MPT70 is a secreted, immunogenic protein of the mycobacteria that cause tuberculosis. In this design run it was the target for a nanobody, a single antibody domain that binds mainly through its loops CDR1, CDR2 and CDR3.

Target sequence: MDNTLRGTGPFTLFAPIDKAFERLPQETKDTLWANKSKLKQVLSYHVVKGKLTADDLKDGQQIQTLEGHKFTVRRDGGTIYIDKAVLKVSNIPCSNGELHVLEDVIMPPLAK

Starting nanobody: QVQLVQSGGGLVQAGGSLRLSCAASVRFAFLLDIGWYRQAPGKQRELVADIIAPGGTNYADSGKGRFTISRDNAKNTVYLQMNRLKPEDTAVYYCHADSLLEPDGEAWGQGTQVTVSS

This is the structural model for those sequences.
């Protein structure tokens, strides 16, 4: 209900590489491409309100996404994980905030 | 609010070409999709082509093989190249985007007339 209040940046996007979408199970891809609302839900799980650099992502932190559910940050051996996805490239500035690149697609808990 | 500003269009003879442009007020990374619809008099607005995150393209059958959608991320601009135009392509063309950043984040450009004479 309050998503209209979140429309004014900045935002941080955790963008999967193109290959990450290709690696999804075919059933999942078929579902997402057939249902734009569900695709928007999944993509919104990759967006966070506020500007978050890699240093802002603390081990064990749970961060609420624009989709509504939280993902969990894990730091291990110098590698940052967003849920199970490796953060490949970080701290790419953009006009509406910050961009990070993920190795894999992250899925909200309720998306099938 | 995402704003979409269109340019291009006009009158062209059958067989000719036009390129439509649409500049978005936000980076494309924050859009679910961006593309083009058209509406001829007395007809429903229909999809022409779009680019959907993560970068897939879709084309309506009516323009497939003749129309090409592309984007310039540095300029936040999407283009529709229309070749081998037919009188049936005559319509008002609208840029459309759906944003990840706003609830009901749908945005429409102002529309541009394309007229193809026989």
């Amino acid at each position: 209900m309050d998503n209209t209040l979140r429309g004014t940046g900045p935002f941080t996007l955790f963008a999967p590489i193109d290959k990450a979408f290709e690696r999804l199970p075919q059933e999942t891809k078929d579902t997402l491409w057939a249902n734009k609302s569900k695709l928007k839900q999944v993509l919104s799980y990759h967006v966070v309100k506020g500007k978050l650099t890699a240093d802002d992502l603390k081990d064990g932190q749970q961060i609420q996404t624009l989709e509504g559910h939280k993902f969990t940050v894990r730091r291990d051996g110098g590698t940052i994980y967003i849920d199970k996805a490796v953060l490949k490239v970080s701290n790419i500035p953009c006009s509406n905030g910050e961009l990070h690149v993920l190795e894999d697609v992250i899925m909200p808990p309720l998306a099938k | 609010q995402v704003q979409l500003v269109q340019s291009g269009g006009g009158l062209v003879q059958a067989g000719g070409s036009l390129r439509l442009s649409c500049a978005a007020s936000v980076r494309f990374a924050f859009l679910l999709d961006i593309g083009w619809y058209r509406q001829a008099p007395g007809k429903q607005r229909e999809l022409v082509a779009d680019i959907i995150a993560p970068g897939g393209t879709n084309y309506a059958d009516s323009g497939k093989g003749r129309f090409t959608i592309s984007r310039d991320n540095a300029k936040n601009t999407v283009y529709l190249q229309m070749n081998r135009l037919k009188p049936e392509d005559t319509a008002v063309y609208y840029c459309h985007a759906d944003s990840l950043l706003e609830p009901d984040g749908e945005a429409w450009g102002q529309g541009t007339q394309v007229t193809v004479s026989s």

The site on MPT70 spanned helices (including D18, F21, W33, K36, L39, K40 and L43), strands (F11, L13, P16, V47 and L99) and nearby loops (L66 and C94 to N96). Numbering is sequential along each chain and follows no antibody scheme.

Each trial mutated the baseline, meaning the best design so far. All structures and effects on binding were computed, and none was measured.

## Trial 1: L32T, L101F and P103T

Together, L32T, L101F and P103T were predicted to weaken binding. In the starting nanobody, L32 lay against the target's K36, L39 and K40, L101 met its F11, and P103 had no consistent partner. The variant could not be placed reliably, so its contacts offered no explanation, and the starting design remained the baseline.

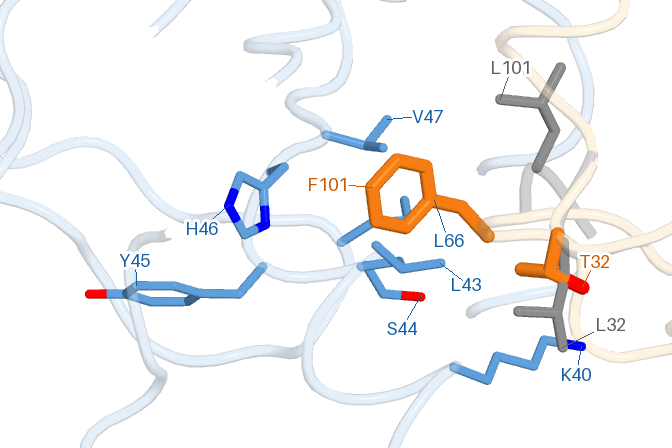
L101F and L32T are laid onto the earlier design's pose, with old side chains in gray, new ones in orange and target residues, including K40, L43 and V47, in blue. Each close-up shows one of several predicted models, with close polar atoms joined by dashes; the discussion ignores those that don't recur across predictions.

## Trial 2: L101W

L101W alone gave a predicted loss and was dropped. The CDR3 leucine had rested on the target's F11. Tryptophan may have been too bulky for that spot, although the variant's position was too uncertain to check.

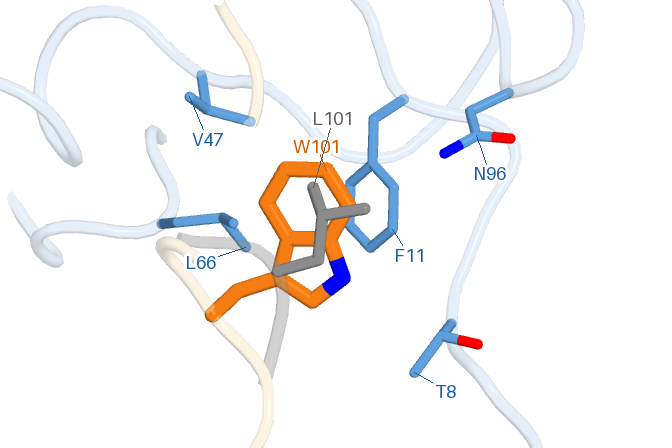
L101W is shown with target residues F11, V47 and L66.

## Trial 3: L100W

With L100W, the nanobody was less likely to bind, by the model. L100 had fitted against K40 and L43 on a target helix, and no dependable arrangement emerged for its replacement. A broad, rigid ring system may not fit where a leucine did. The baseline stood.

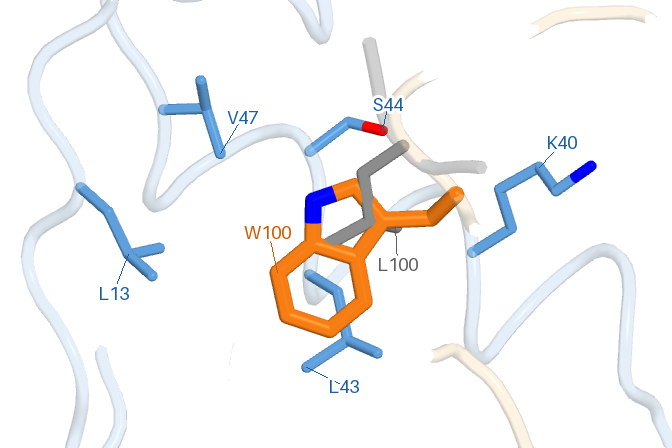
L100W appears beside the target's K40, L43 and S44.

## Trial 4: F30P

F30P, in CDR1, was predicted to destabilize the complex and was discarded. The phenylalanine had covered a hydrophobic patch formed by the target's F11, L13 and C94. Proline removes the aromatic ring and restricts the backbone. Either could have mattered, but the model settled on no clear placement.

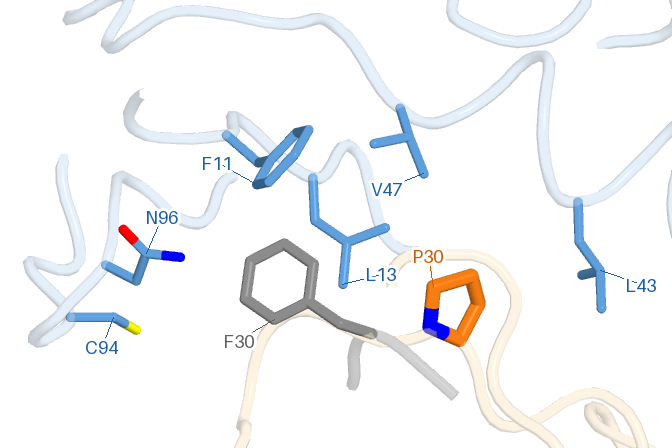
F30P is drawn among target residues F11, L13 and C94.

## Trial 5: P54Y

P54Y, in CDR2, was predicted to strengthen binding greatly. Proline had touched the target's F21 and W33. Tyrosine kept those neighbours, reached P16, D18 and L43, and formed a hydrogen bond to the backbone of P16. Elsewhere, binder D50 gained a salt bridge with target K36, while binder L32 lost touch with that lysine.

Tyrosine probably suited this pocket because its ring could fill hydrophobic space while its hydroxyl met a polar backbone group. P54Y was carried forward in the new baseline.

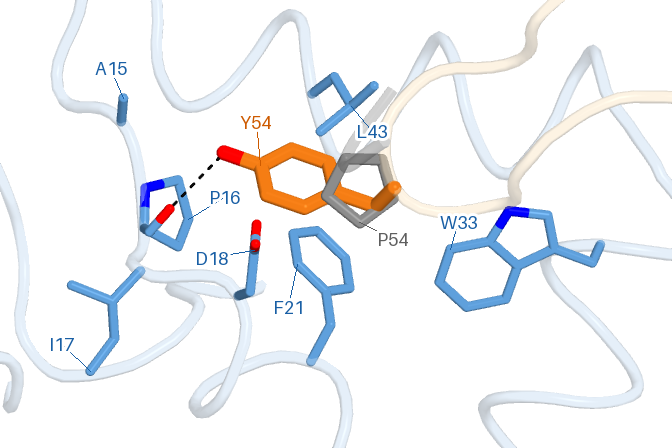
P54Y is shown with the target's P16, D18, F21, W33 and L43.

## Trial 6: L32I, I52N and Y54V

Combining L32I, I52N and Y54V produced a large predicted loss. V54 touched only the target's F21 and the target's own L32, with no hydrogen bond to P16. Binder residue 52 traded target W33 and K36 for L39, while binder residue 32 traded L39 for K36.

The whole nanobody shifted, and its D50 lost the salt bridge. Removing the tyrosine was a plausible cause, but this trial could not separate the mutations, and none was kept.

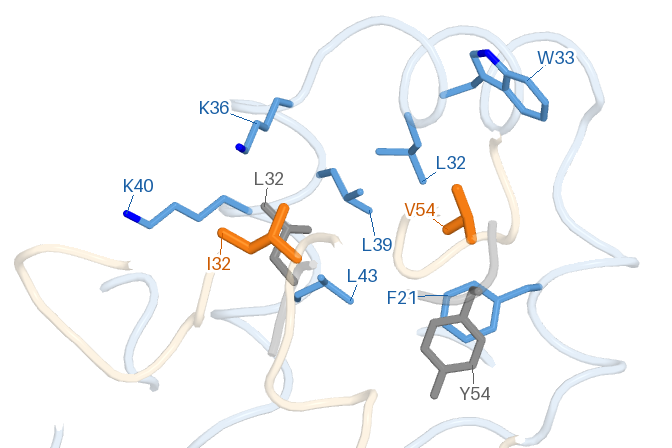
Y54V and L32I appear with target residues F21, W33, K36 and L39.

## Trial 7: Y54L

On its own, Y54L was predicted to destabilize the complex severely. Leucine met the target's F21, L32 and L39 but gave up the tyrosine's other contacts, including the hydrogen bond. The nanobody shifted again, and its D50 and D98 lost their salt bridges to target K36 and K40. Hydrophobic character alone appeared insufficient here, and Y54 stayed.

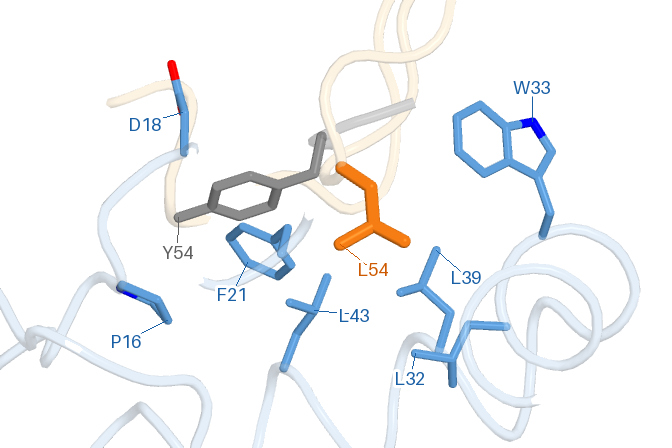
Y54L is drawn with the target's P16, F21, L32, W33 and L39.

## Trial 8: R27S, A29N and G55K

R27S, A29N and G55K were jointly predicted to stabilize the complex. In CDR1, R27 had leaned on target C94, whereas S27 made backbone hydrogen bonds with S95 and N96. N29 sat against target L13, which alanine had only grazed. In CDR2, K55 lay along target W33 and hydrogen-bonded to its backbone, where glycine had made little contact.

Each position offered a plausible contribution, so the credit belonged to the set. All three joined Y54 in the baseline.

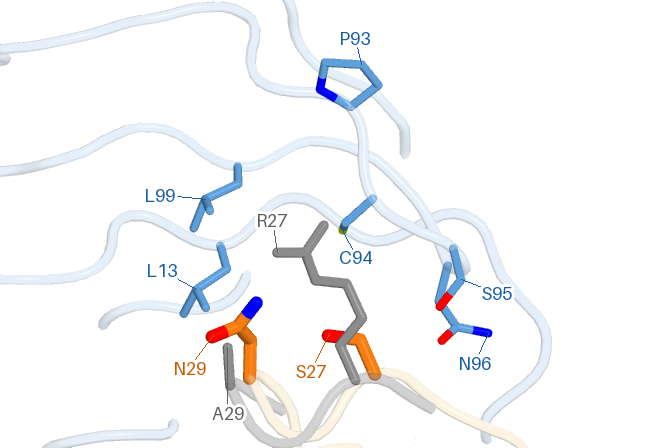
R27S and A29N are shown near target residues L13, C94, S95 and N96.

## Trial 9: K55R

K55R left predicted binding essentially unchanged. Arginine reproduced both the lysine's contact with target W33 and its hydrogen bond to that residue's backbone, suggesting that either long, positively charged side chain could serve. The baseline kept lysine.

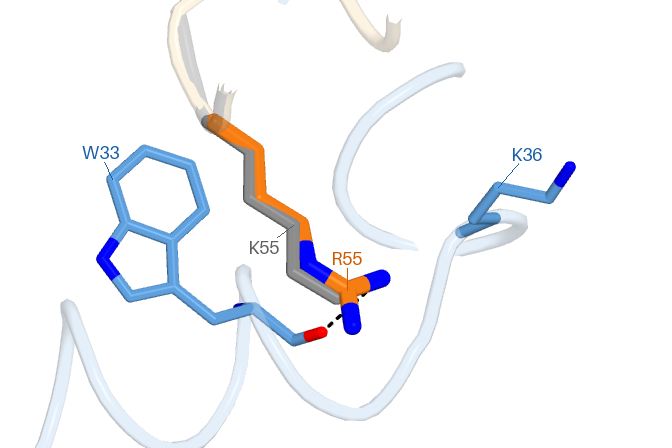
K55R appears next to the target's W33 and K36.

## Trial 10: F30E

F30E was predicted to weaken binding. In the baseline, F30 contacted the target's F11, L13, V47, C94 and N96, but glutamate merely brushed S95 and N96. The neighbouring binder residues V26 and S27 also lost their hold on that target loop.

Burying a charge against hydrophobic residues is costly, and the earlier loss with proline also fitted a need for a large nonpolar side chain. F30 was retained.

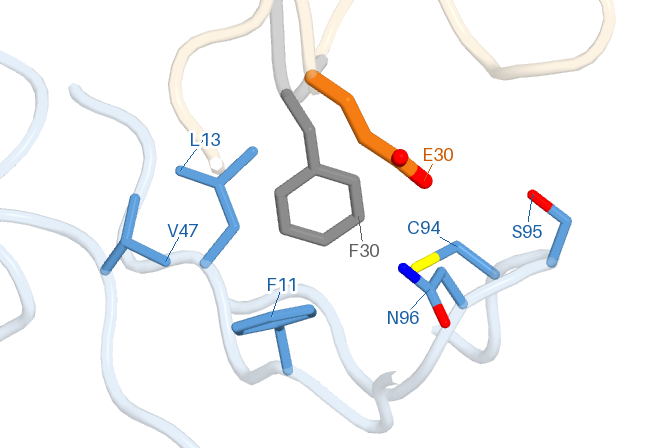
F30E is shown with target residues F11, L13, V47, S95 and N96.

## Trial 11: Y54V, L101I and E102S

A variant carrying Y54V, L101I and E102S was far less likely to bind, by the model. V54 kept only target F21 and W33. I101 still met target F11 and added L66, while binder residues 102 and 103 both lost their backbone hydrogen bonds to target K40. The loss could have arisen in CDR2, CDR3 or both, and the baseline was unchanged.

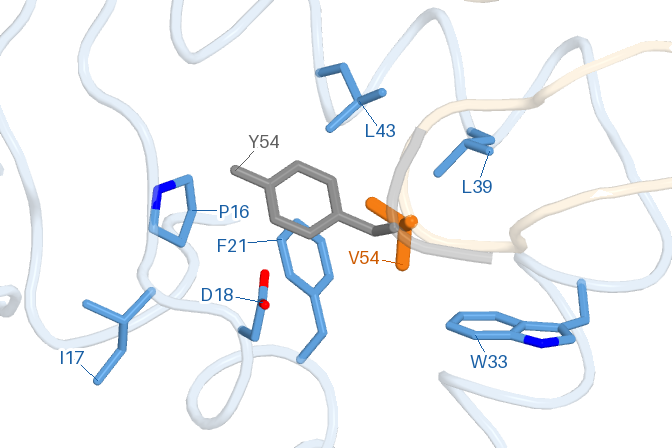
Y54V is drawn among the target's P16, D18, F21 and W33.

## Trial 12: Y54M

The single mutation Y54M led to a large predicted loss and was set aside. Like leucine, methionine settled against the target's F21, L32 and L39 and made no hydrogen bond to P16. Binder S27 and F30 also lost their contacts with target N96. A flexible, nonpolar chain seemed no substitute for a ring with a polar tip.

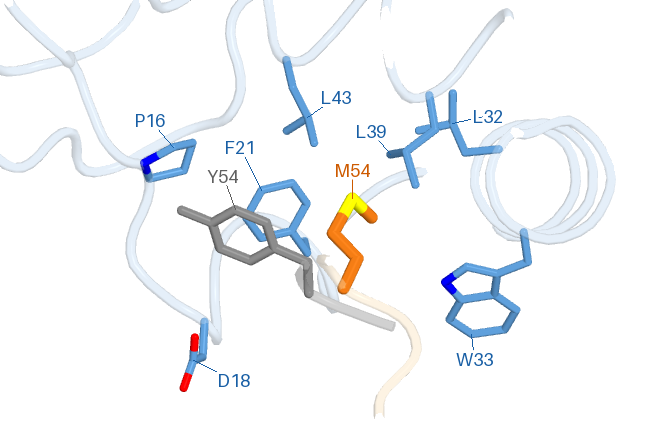
Y54M appears with target residues P16, F21, L32 and L39.

## Trial 13: V26H, D98W and L101T

V26H, D98W and L101T together were predicted to weaken binding sharply. The three positions kept their respective target neighbours, N96, K40 and F11. However, tryptophan could not replace the salt bridge from D98 to target K40, and binder S99 lost its backbone hydrogen bond to the same lysine.

Poorer pairing with K40 was a reasonable explanation, though the other two mutations may have contributed. None was carried forward.

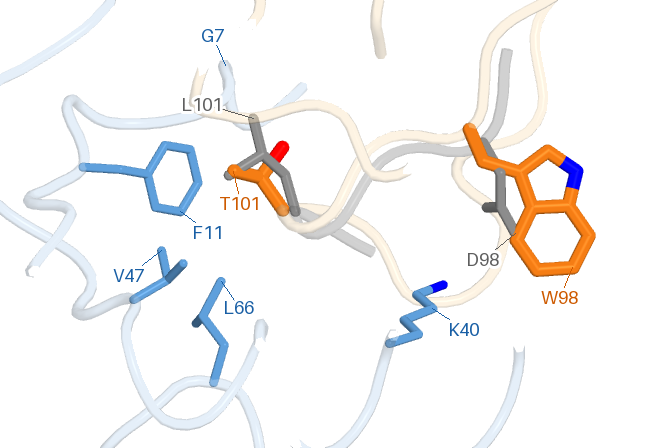
L101T and D98W are shown with the target's F11, K40, V47 and L66.

## Trial 14: Y54L, K55G and L101Y

The combination of Y54L, K55G and L101Y was predicted to destabilize the complex greatly. It replaced the binder residues that had hydrogen-bonded to the target backbone at P16 and W33, along with the leucine on F11. The model gave no trustworthy structure from which to read new contacts. Y54L had been very costly alone and may have accounted for much of the result. The baseline held.

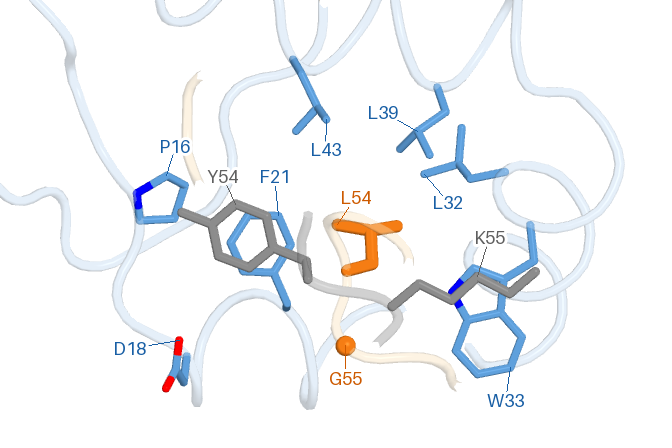
Y54L and K55G are drawn near target residues P16, F21 and W33.

## Trial 15: N29R, L32F and P103V

N29R, L32F and P103V added up to a predicted loss. Binder residue 29 moved from target L13 to L99, F32 added target L43 to the leucine's contacts, and V103 preserved the backbone hydrogen bond to target K40.

Meanwhile, binder Y54 lost contact with target D18 and W33, and binder L100 with K40. The larger residues may have crowded their neighbours, although no mutation was tested separately. The variant was not kept.

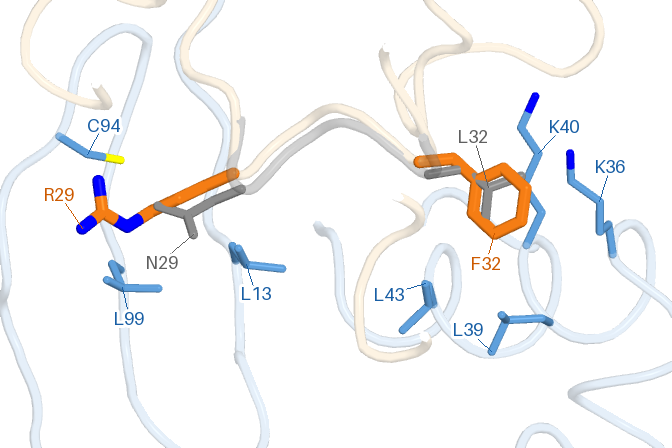
L32F and N29R appear with the target's L13, K36, K40, L43 and L99.

## Trial 16: V26L, D50T and Y54Q

With V26L, D50T and Y54Q, the model found binding much less likely. L26 still touched target N96, but binder S27 lost its hydrogen bond there, and T50 gave up the salt bridge to target K36. Q54 reached only target F21 and W33, making no bond to P16 despite its polar amide. These effects could not be disentangled, and the baseline stayed.

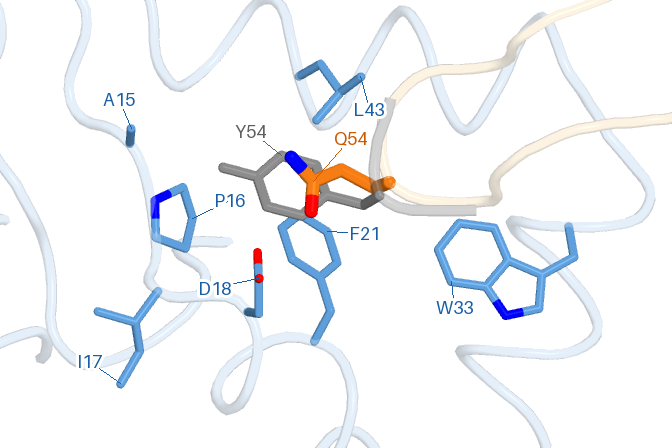
Y54Q is shown with target residues P16, D18, F21 and W33.

## The final design and what MPT70 wants

The best design came from trial 8. It carried R27S, A29N, P54Y and G55K, and represented a large predicted gain over the start, with a confidently modelled interface.

Final nanobody: QVQLVQSGGGLVQAGGSLRLSCAASVSFNFLLDIGWYRQAPGKQRELVADIIAYKGTNYADSGKGRFTISRDNAKNTVYLQMNRLKPEDTAVYYCHADSLLEPDGEAWGQGTQVTVSS

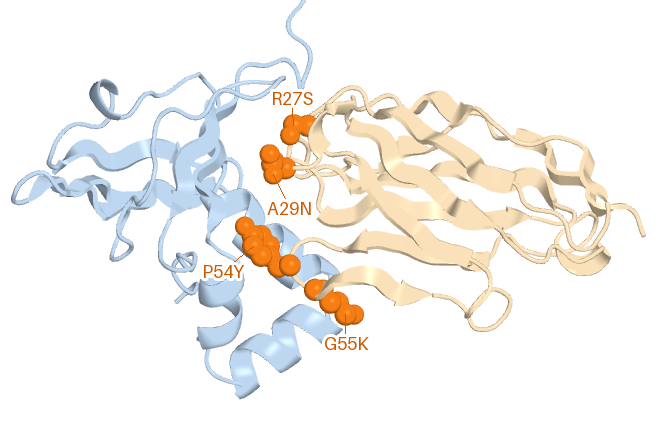
The whole final complex is shown with the target in pale blue, the binder in pale orange and the side chains that differ from the start as orange spheres.

Above all, the predictions favored tyrosine at binder position 54, lying among the target's F21, W33 and L43 and bonding to the backbone of P16. Proline, leucine and methionine were far poorer there, as were combinations containing valine or glutamine. They also favored phenylalanine over proline or glutamate at position 30, on the target's F11 and L13 patch.

Around the target's lysines, the preferred design placed acidic side chains, with binder D33 and D50 at K36 and D98 at K40, supported by CDR3 backbone hydrogen bonds to K40. The evidence here was less direct, because D50 and D98 changed only alongside other mutations and D33 was never varied. Lysine or arginine served at binder position 55 beside target W33, while S27 and N29 were favored as part of a set with K55.

Finally, the predictions favored keeping the binder's leucines at 32, 100 and 101. Added bulk was something to avoid there: tryptophan at 100 or 101 was a predicted loss on its own, and so was every combination that put an aromatic ring at 32 or 101.